Target, the SCP2 sterol-binding domain-containing protein from an Anaerolineae bacterium (possibly one domain of it): MSTEKRVRRIFEKLPETFVPENAQGVKATIQFHLTGDGSGDWLVSIADGRVLVEERQIDKADLTLTLSAADYAAITSGESSAMILYALGRIKADGNLSLVMKFREMFDPSRVDQ
Starting design, a 69-residue minibinder: METEEEKRRKYYEKVKELIREAFRRLARHFAKNGQYEALEALEEEYENYGLDERELEKAADELMKENEQ

Predicted structure:
């Protein structure tokens, strides 16, 4: 499966992984700027215990994450650690960095088909 | 003369140091901004990363390829 197809499926399934109980009081926008093969801009918006995922770019998201599409796919599949890639300089994070930690609580991959 | 295995060992240690530096930088950021829940989550993350030797070796190989031409 191509990297572009993997990325698109990840964002299509992301709302299905959403855990509203862990997003109480969260109002945030997270911009993914994916580079390389499979590049694209994906916006994840959280408010009122709900999530919206759009293929879209905004200028002033609360958190902007920039990384290759391949690295993002590897993180979500468990092939790579986000912290390791961040330490290597492969992930650029701008804005409210606490949202990175909160993201892991708000989205549970085990909620999609095994 | 430096063998390929010695180079890999050097990059393995380099990756570990980069991770420590990244954790220290993030921890300082969260503490400075009063984001103590994020700091606690980060500390749990740090404890868990050291258990995945395969990912550290993969990262070391990638860093070595990037820096050795």
């Amino acid at each position: 499966m191509s990297t572009e197809k993997r990325v698109r499926r990840i964002f299509e399934k992301l709302p299905e992984t959403f855990v509203p109980e862990n997003a109480q009081g969260v109002k945030a926008t997270i911009q993914f700027h994916l580079t390389g093969d499979g590049s694209g801009d994906w916006l994840v918006s959280i408010a009122d215990g709900r999530v919206l995922v759009e293929e879209r770019q905004i200028d002033k998201a609360d958190l902007t994450l920039t990384l290759s599409a391949a690295d993002y796919a590897a993180i979500t599949s468990g092939e790579s650690s986000a912290m390791i890639l961040y330490a290597l300089g492969r992930i650029k994070a701008d804005g409210n960095l606490s949202l990175v930690m909160k993201f892991r609580e708000m989205f549970d991959p085990s909620r999609v088909d095994q | 003369m430096e063998t390929e295995e010695e180079k890999r060992r050097k990059y393995y240690e380099k990756v570990k140091e980069l991770i420590r530096e990244a954790f220290r930088r993030l921890a300082r950021h969260f503490a400075k901004n009063g984001q103590y829940e994020a700091l606690e989550a980060l500390e749990e993350e740090y404890e868990n990363y050291g258990l995945d030797e395969r990912e550290l070796e993969k990262a070391a190989d990638e860093l070595m390829k990037e820096n050795e031409q």

The site on the target combined a greasy surface with a polar rim. Its helices supplied A82, M83, I84, Y86, A87, L88, L97, S98, M101, R104 and E105; its loops supplied G78, E79, S80, S81, R90 and N96. The greasy residues called for close-fitting nonpolar side chains, while the two arginines offered partners for acids.

The starting binder met this site with three helices. On helix 1, L18, I19, A22, F23, L26, H29 and F30 lay along the target's greasy residues, from I84 and A87 at one end to L97 and M101 at the other. On helix 2, A38, A41 and L42 sat against S98 and M101, and E45 formed a salt bridge with R104. On helix 3, E62 paired with R90. Between helices 1 and 2, the loop residue Q35 hydrogen-bonded to N96.

Nothing here was measured: the complexes were computed models, and each outcome was a judgment of the modelled interface. Whether any of these designs binds in reality is unknown. Each mutant was built on the working design, meaning the best so far.

## Trial 1: E to N at position 45, L to I at position 63

Binding to the target was examined for this double mutant, and the predicted result was a large loss relative to the working design, which stayed as it was. On helix 2, E45 had held a salt bridge with the target's R104; N45 made only slight contact with M101. On helix 3, the substitution at 63 did the opposite, turning a marginal touch on L88 into proper packing. Elsewhere, L18 lost its contact with A87. Asparagine is both shorter than glutamate and uncharged, so lost reach and lost charge may each have contributed, but the pair was not separated.

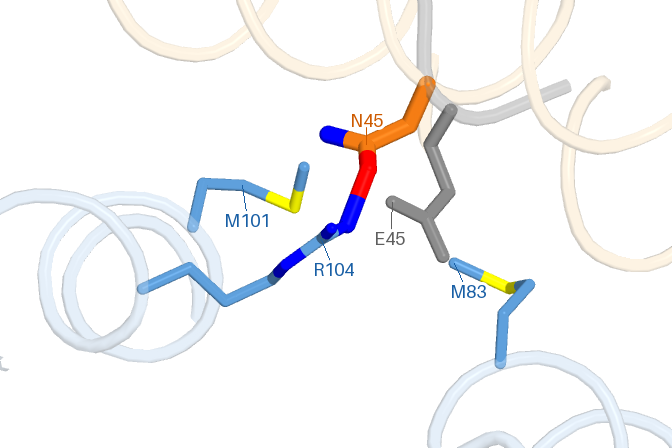
E to N at position 45, with the target's M83, M101 and R104; the old side chain is gray, the new one orange and the target's residues blue. The close-ups each come from a single predicted structure, whose polar contacts are dashed; the text counts only contacts that most of the models share.

## Trial 2: E to R at position 44

Scored as a single mutant, this reversal of charge on helix 2 was predicted to be inconsequential, and the working design was kept. Neither E44 nor R44 had a steady contact with the target. L18 again lost its packing on A87, with no visible penalty. The likely reason for the tie is that position 44 lay outside the interface, where even a swap from acid to base had little to act on.

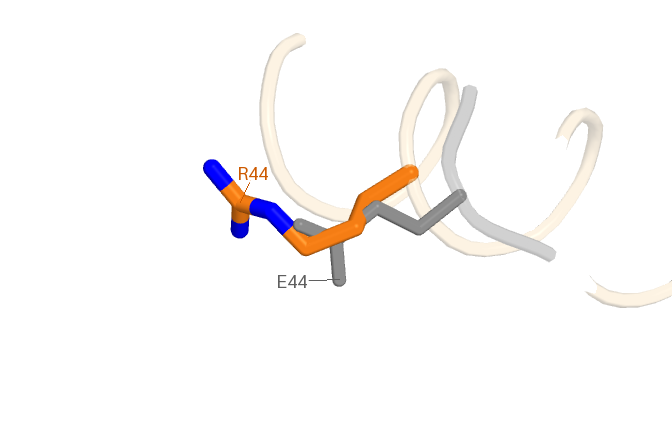
E to R at position 44, with no target residue close enough to be drawn.

## Trial 3: V to S at position 15, Q to L at position 35

Against the working design, this double mutant lost heavily on predicted affinity and was not carried forward. V15, on helix 1, had only grazed the target's L88, while Q35, in the loop after that helix, had hydrogen-bonded to N96. Neither new side chain could be placed reliably in the model. Leucine cannot replace a side-chain hydrogen bond, which may explain part of the loss, but serine changed a greasy position at the same time, and the two effects cannot be told apart.

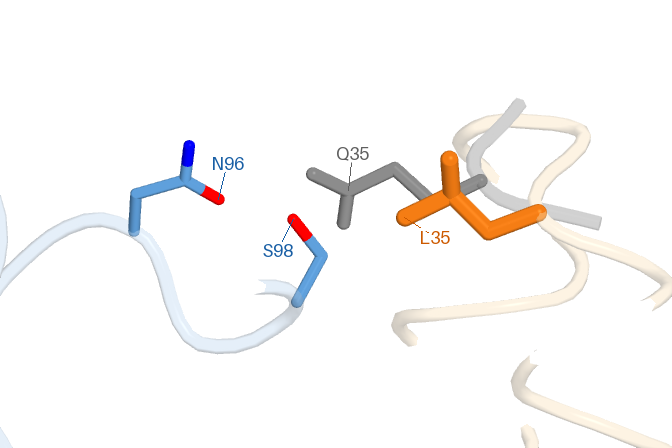
Q to L at position 35, with the target's N96 and S98.

## Trial 4: I to A at position 19, Y to E at position 49

Binding was examined for this double mutant, and the predicted result was a plain gain over the working design. Both substitutions were carried forward. The contacts at the changed positions did not account for it. On helix 1, I19 had packed against I84 and A87, whereas A19 only brushed M83 and A87. At the end of helix 2, neither Y49 nor E49 touched the target steadily. The changes nearby were mixed: A38 gained M101 and L56 gained I84, while L18 lost A87. Removing bulk at 19 may have let neighbouring residues settle closer, though the share owed to each substitution is unknown.

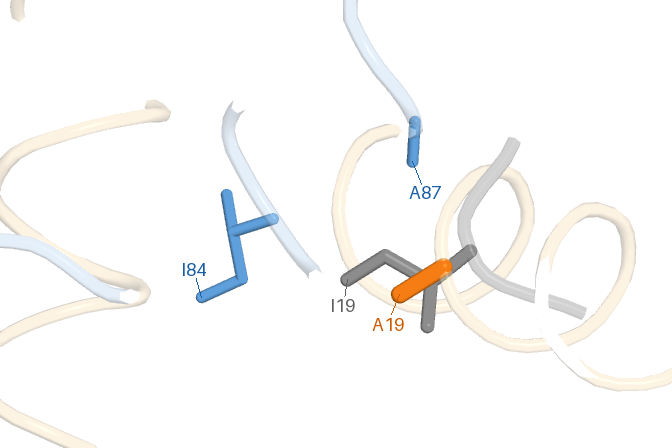
I to A at position 19, with the target's I84 and A87.

## Trial 5: H to Y at position 29, L to M at position 42

Scored together, these substitutions were predicted to be plainly detrimental, so the working design did not change. The contact list gave no warning. On helix 1, Y29 kept H29's packing on L97 and added a hydrogen bond to the backbone of G95. On helix 2, M42 still packed on M101 as L42 had, and Q35 gained contact with S98. More contacts did not mean a better prediction here, and the model offers no clear reason why.

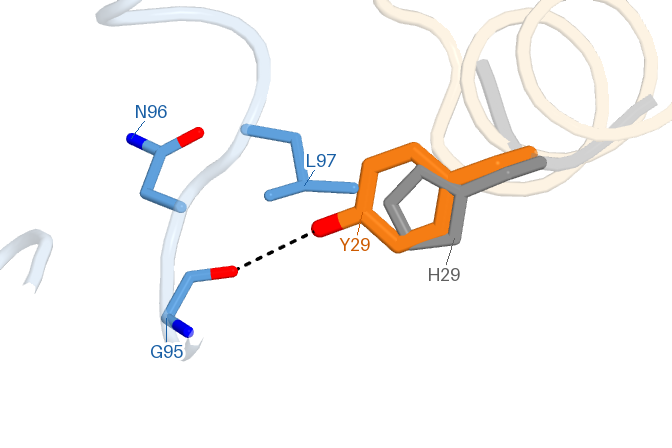
H to Y at position 29, with the target's G95, N96 and L97.

## Trial 6: A to L at position 41

Against the working design, this mutant tied on predicted affinity, and A41 was retained. Position 41 sits on helix 2, facing the target's M101. Alanine already packed there; the larger leucine kept that contact and extended to E105. The added reach brought no predicted benefit by itself, perhaps because E105 is charged and gives a greasy side chain little in return.

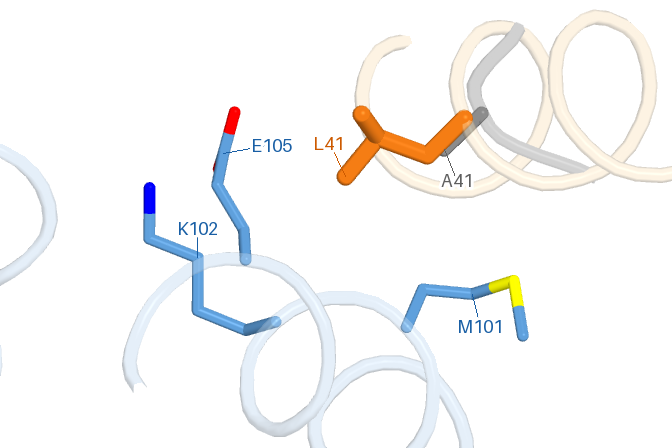
A to L at position 41, with the target's M101, K102 and E105.

## Trial 7: L to K at position 18

Binding was examined for the mutant carrying lysine at 18 on helix 1, and the predicted result was parity with the working design, which stayed in place. L18 had made only light contact with A87 and L88; K18 packed on both. Lysine has a long, partly greasy chain, which probably let it lie along these residues despite its charge. Other contacts shifted in both directions. E45 gained M83 and E49 gained S81, while L26 lost M83 and E55 lost S80 and S81.

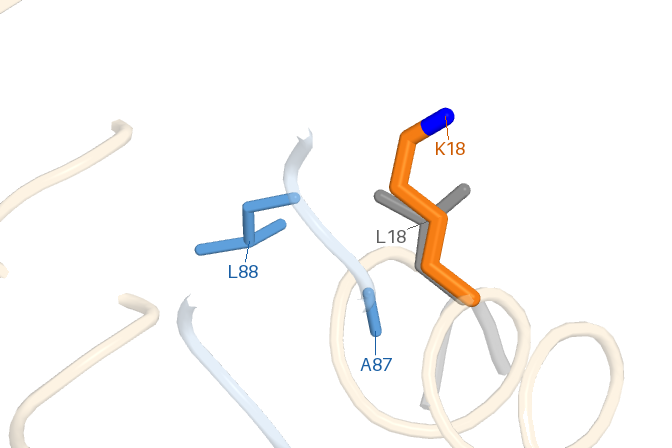
L to K at position 18, with the target's A87 and L88.

## Trial 8: L to K at position 26

Scored as a single mutant, this substitution was predicted to be plainly detrimental and was dropped. L26, on helix 1, had packed on both M83 and Y86; K26 kept only Y86. New polar contacts appeared elsewhere, including a salt bridge between E66 and R90 and a hydrogen bond from K58 to the backbone of E79, yet they did not make up the difference. A charged side chain in place of a greasy one beside M83 is the probable cause.

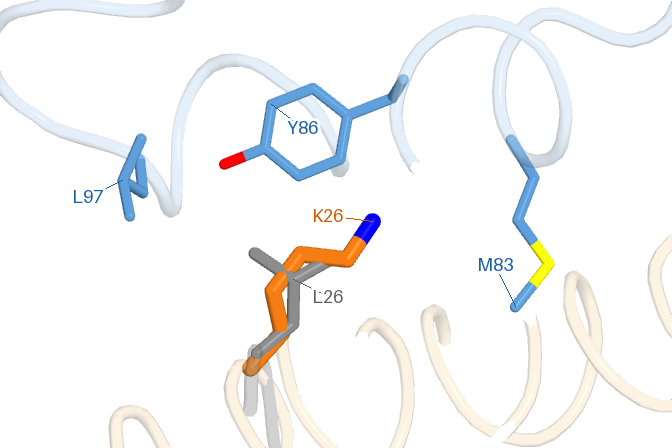
L to K at position 26, with the target's M83, Y86 and L97.

## Trial 9: F to Y at position 23, A to L at position 41

Against the working design, this double mutant won plainly on predicted affinity, and both substitutions were carried forward. On helix 1, F23 had only skimmed M83, while Y23 packed on it. On helix 2, L41 again held M101 and reached E105. Since leucine at 41 had tied when tried alone, it does not explain the gain by itself. Tyrosine at 23 probably mattered, either alone or in combination with L41, since it kept the aromatic ring and made firmer contact.

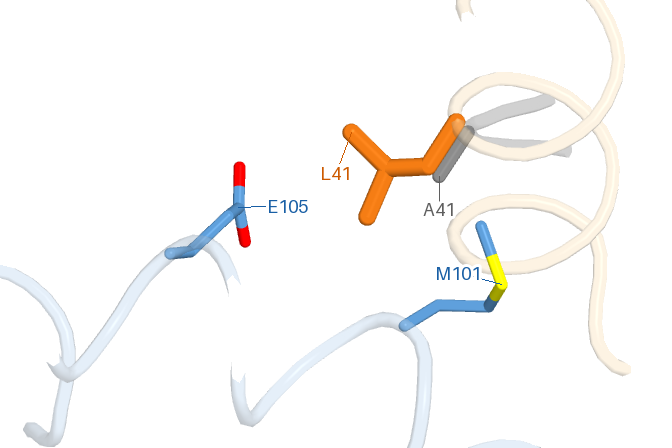
A to L at position 41, with the target's M101 and E105.

## Trial 10: K to I at position 14

Binding was examined for this helix 1 mutant, and the predicted result was parity; K14 stayed in the working design. Neither the charged lysine nor the greasy isoleucine had a steady contact with the target. As at position 44, a marked change in chemistry probably counted for little because it happened away from the interface.

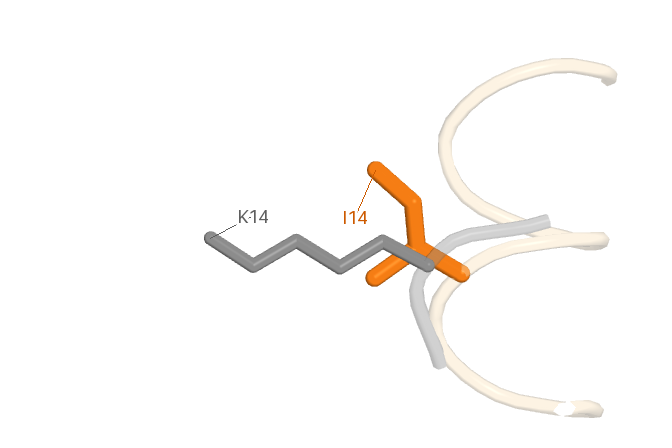
K to I at position 14, with no target residue close enough to be drawn.

## Trial 11: L to Y at position 56

Scored on its own, this helix 3 substitution was predicted to be plainly detrimental, and L56 was kept. Both L56 and Y56 packed on the target's I84, so the direct contact survived. Y23, however, lost its packing on M83, while A22 gained Y86. The bulkier tyrosine may have shifted the binder enough to disturb helix 1, though the contacts show only that the two changes came together.

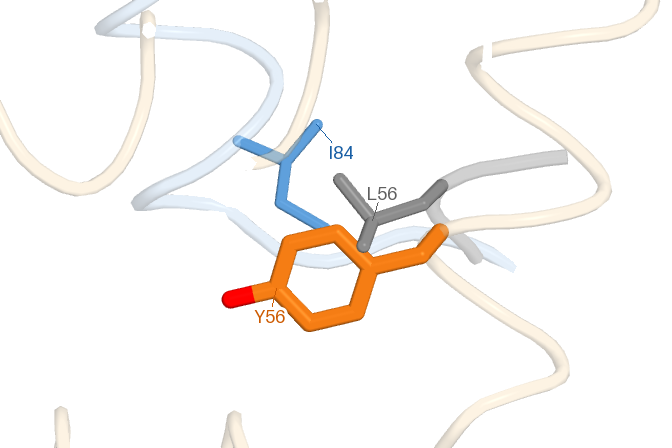
L to Y at position 56, with the target's I84.

## Trial 12: V to K at position 15, L to V at position 26

Against the working design, this double mutant lost heavily on predicted affinity, and neither substitution was kept. Both lie on helix 1. V15 had lightly touched I84 and L88, and L26 had packed on M83 and Y86. Neither replacement settled into a dependable position in the model. Lysine put charge beside greasy residues and valine shortened a packing side chain; either could have hurt, and the pair does not say which did.

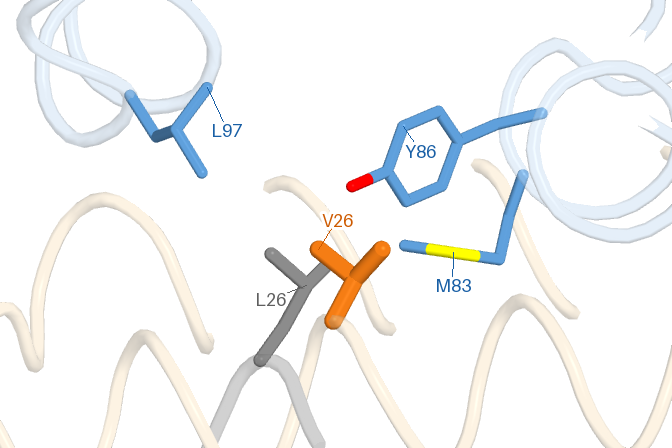
L to V at position 26, with the mutant laid onto the earlier design's pose and the target's M83, Y86 and L97.

## Trial 13: L to V at position 18

Binding was examined for the valine mutant at 18, and the predicted result was parity, so L18 remained. The leucine had made light contact with A87 and L88. The smaller valine packed on A87 alone, while V15, nearby on the same helix, took up contact with L88. That neighbour may have covered for the lost size.

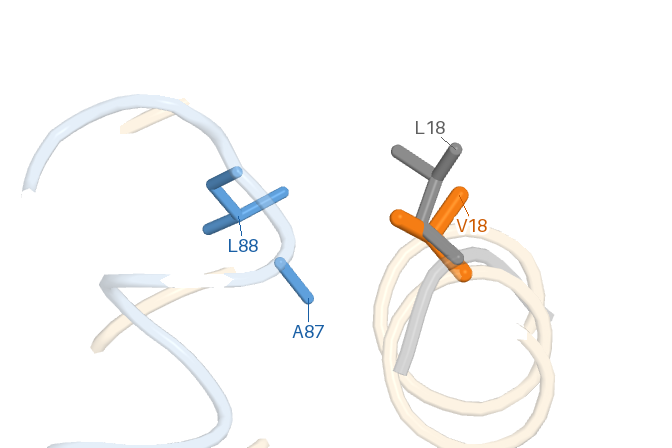
L to V at position 18, with the target's A87 and L88.

## Trial 14: E to F at position 55

Scored as a single mutant, this helix 3 substitution was predicted to be plainly beneficial, and F55 joined the working design. E55 had packed only on S81. F55 spread over G78, E79, S80 and S81, a loop at the edge of the site. Its broad aromatic side chain probably covered this surface better than the acid did. On helix 2, E45 and Y46 gained packing on M83 and E49 gained a hydrogen bond to S81, while Q35 lost its bond to N96.

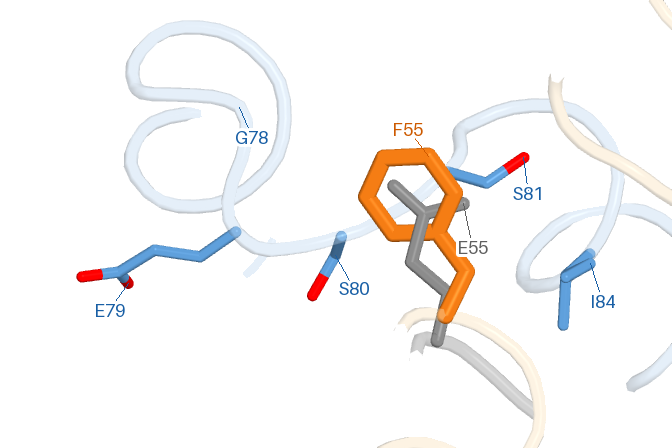
E to F at position 55, with the target's G78, E79, S80, S81 and I84.

## Trial 15: F to V at position 30

Against the working design, this mutant lost heavily on predicted affinity, and F30 was retained. Near the end of helix 1, F30 had packed on L97, S98 and M101 together. V30 made only faint contact with S98. Q35 gained a hydrogen bond to S98, but A38 lost its packing there. Valine is much smaller and has no aromatic ring, so it probably left the greasy L97 and M101 uncovered.

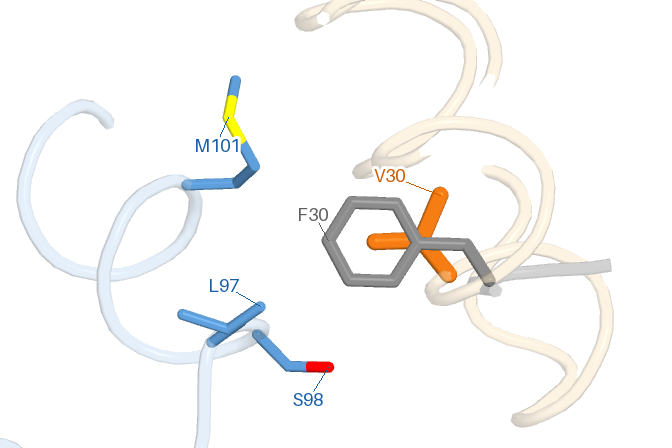
F to V at position 30, with the target's L97, S98 and M101.

## Trial 16: E to Q at position 45

Binding was examined for this neutral replacement on helix 2, and the predicted result was parity; E45 stayed. Glutamate had packed on M83, M101 and R104 and formed a salt bridge with R104. Glutamine gave up the salt bridge and M101 but still packed on M83 and R104. Its length matches glutamate's, which may be why losing the charge cost so little.

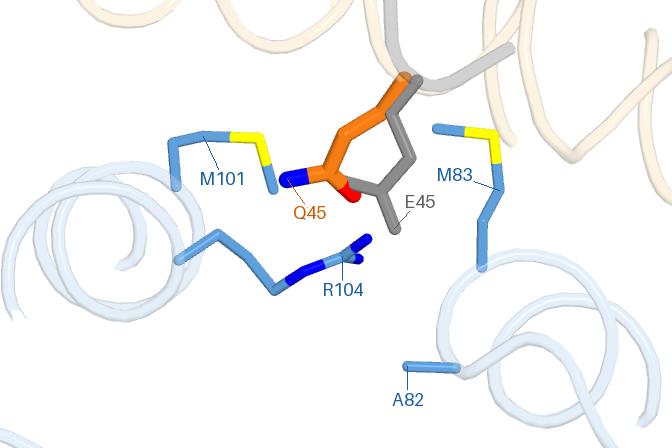
E to Q at position 45, with the target's A82, M83, M101 and R104.

## Trial 17: A to G at position 22, Y to W at position 46

Scored together, these substitutions were predicted to be plainly detrimental and were left out. On helix 1, A22 had packed on A87, a contact that nearly vanished with glycine. On helix 2, W46 packed on M83 just as Y46 had. Y23 lost M83 and E49 lost S81, while L18, H29 and Q35 gained contacts. Glycine's missing side chain may have contributed, but the substitutions were not tested apart.

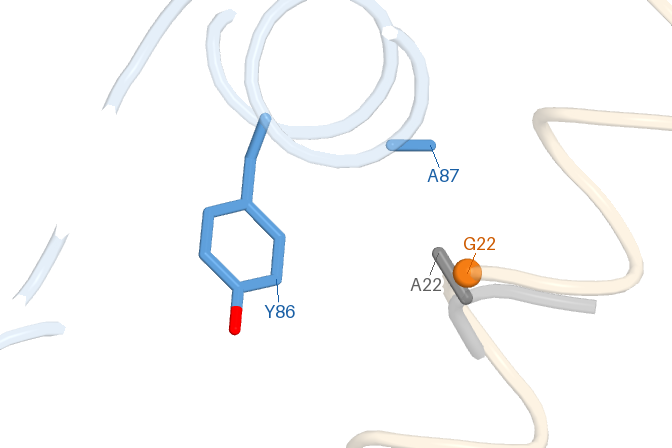
A to G at position 22, with the target's Y86 and A87.

## Trial 18: L to Y at position 18

Against the working design, this mutant tied on predicted affinity, and L18 was kept. Tyrosine packed on both A87 and L88, where leucine had touched them lightly. The firmer contact brought no predicted gain, perhaps because this edge of the interface adds little.

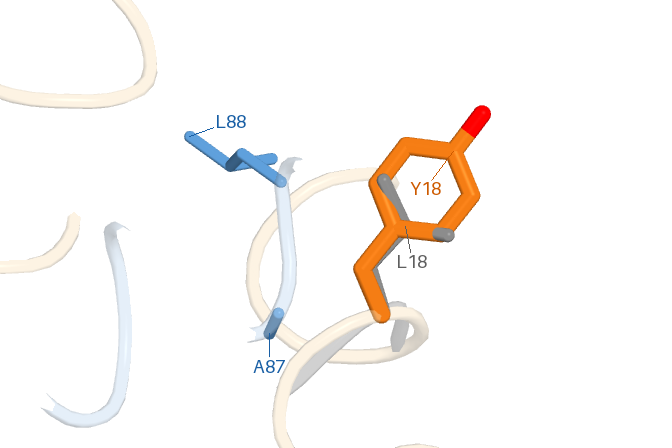
L to Y at position 18, with the target's A87 and L88.

## The final design

The best design was the one reached in trial 14, carrying A19, Y23, L41, E49 and F55. It was predicted to be far better than the start, with a confidently modelled interface.

Final design: METEEEKRRKYYEKVKELAREAYRRLARHFAKNGQYEALELLEEEYENEGLDERFLEKAADELMKENEQ

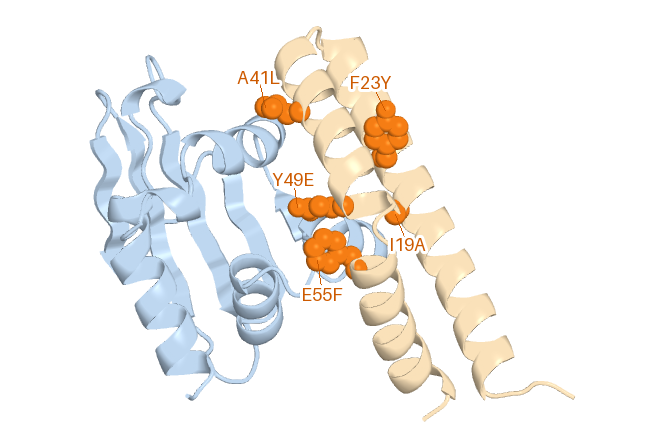
The whole final complex, with the target pale blue, the binder pale orange and the side chains that differ from the start shown as orange spheres.

## What this target wants from a binder

The predictions favored a greasy, well-filled centre. F30 was its clearest anchor, covering L97, S98 and M101, and shrinking it to valine was costly. L26 should stay leucine beside M83 and Y86: lysine did worse there, and valine failed alongside a change at 15. L56 suited I84 better than tyrosine did. Y23 against M83 looked favorable, though it was tested only together with L41, which was neutral alone.

At the edge, a broad aromatic at 55 was favored over an acid for covering the loop from G78 to S81. Position 45 called for a long polar side chain near R104. Glutamine matched glutamate, whereas asparagine appeared only in a failed pair. E49 ended up reaching both S81 and R104, but its benefit was never separated from that of A19. E62, paired with R90, and K58, at E79 and S80, were never varied.

Position 18 tolerated leucine, lysine, valine and tyrosine alike, and positions 14 and 44 lay clear of the target, so changes there are unlikely to help much. The predictions advise against putting charge into the greasy centre or trimming its large side chains. They also advise caution at 15, 22, 29, 35, 42 and 46, where every change tried came in a losing pair and the blame remains unassigned. Above all, a new contact was no guarantee of a better prediction.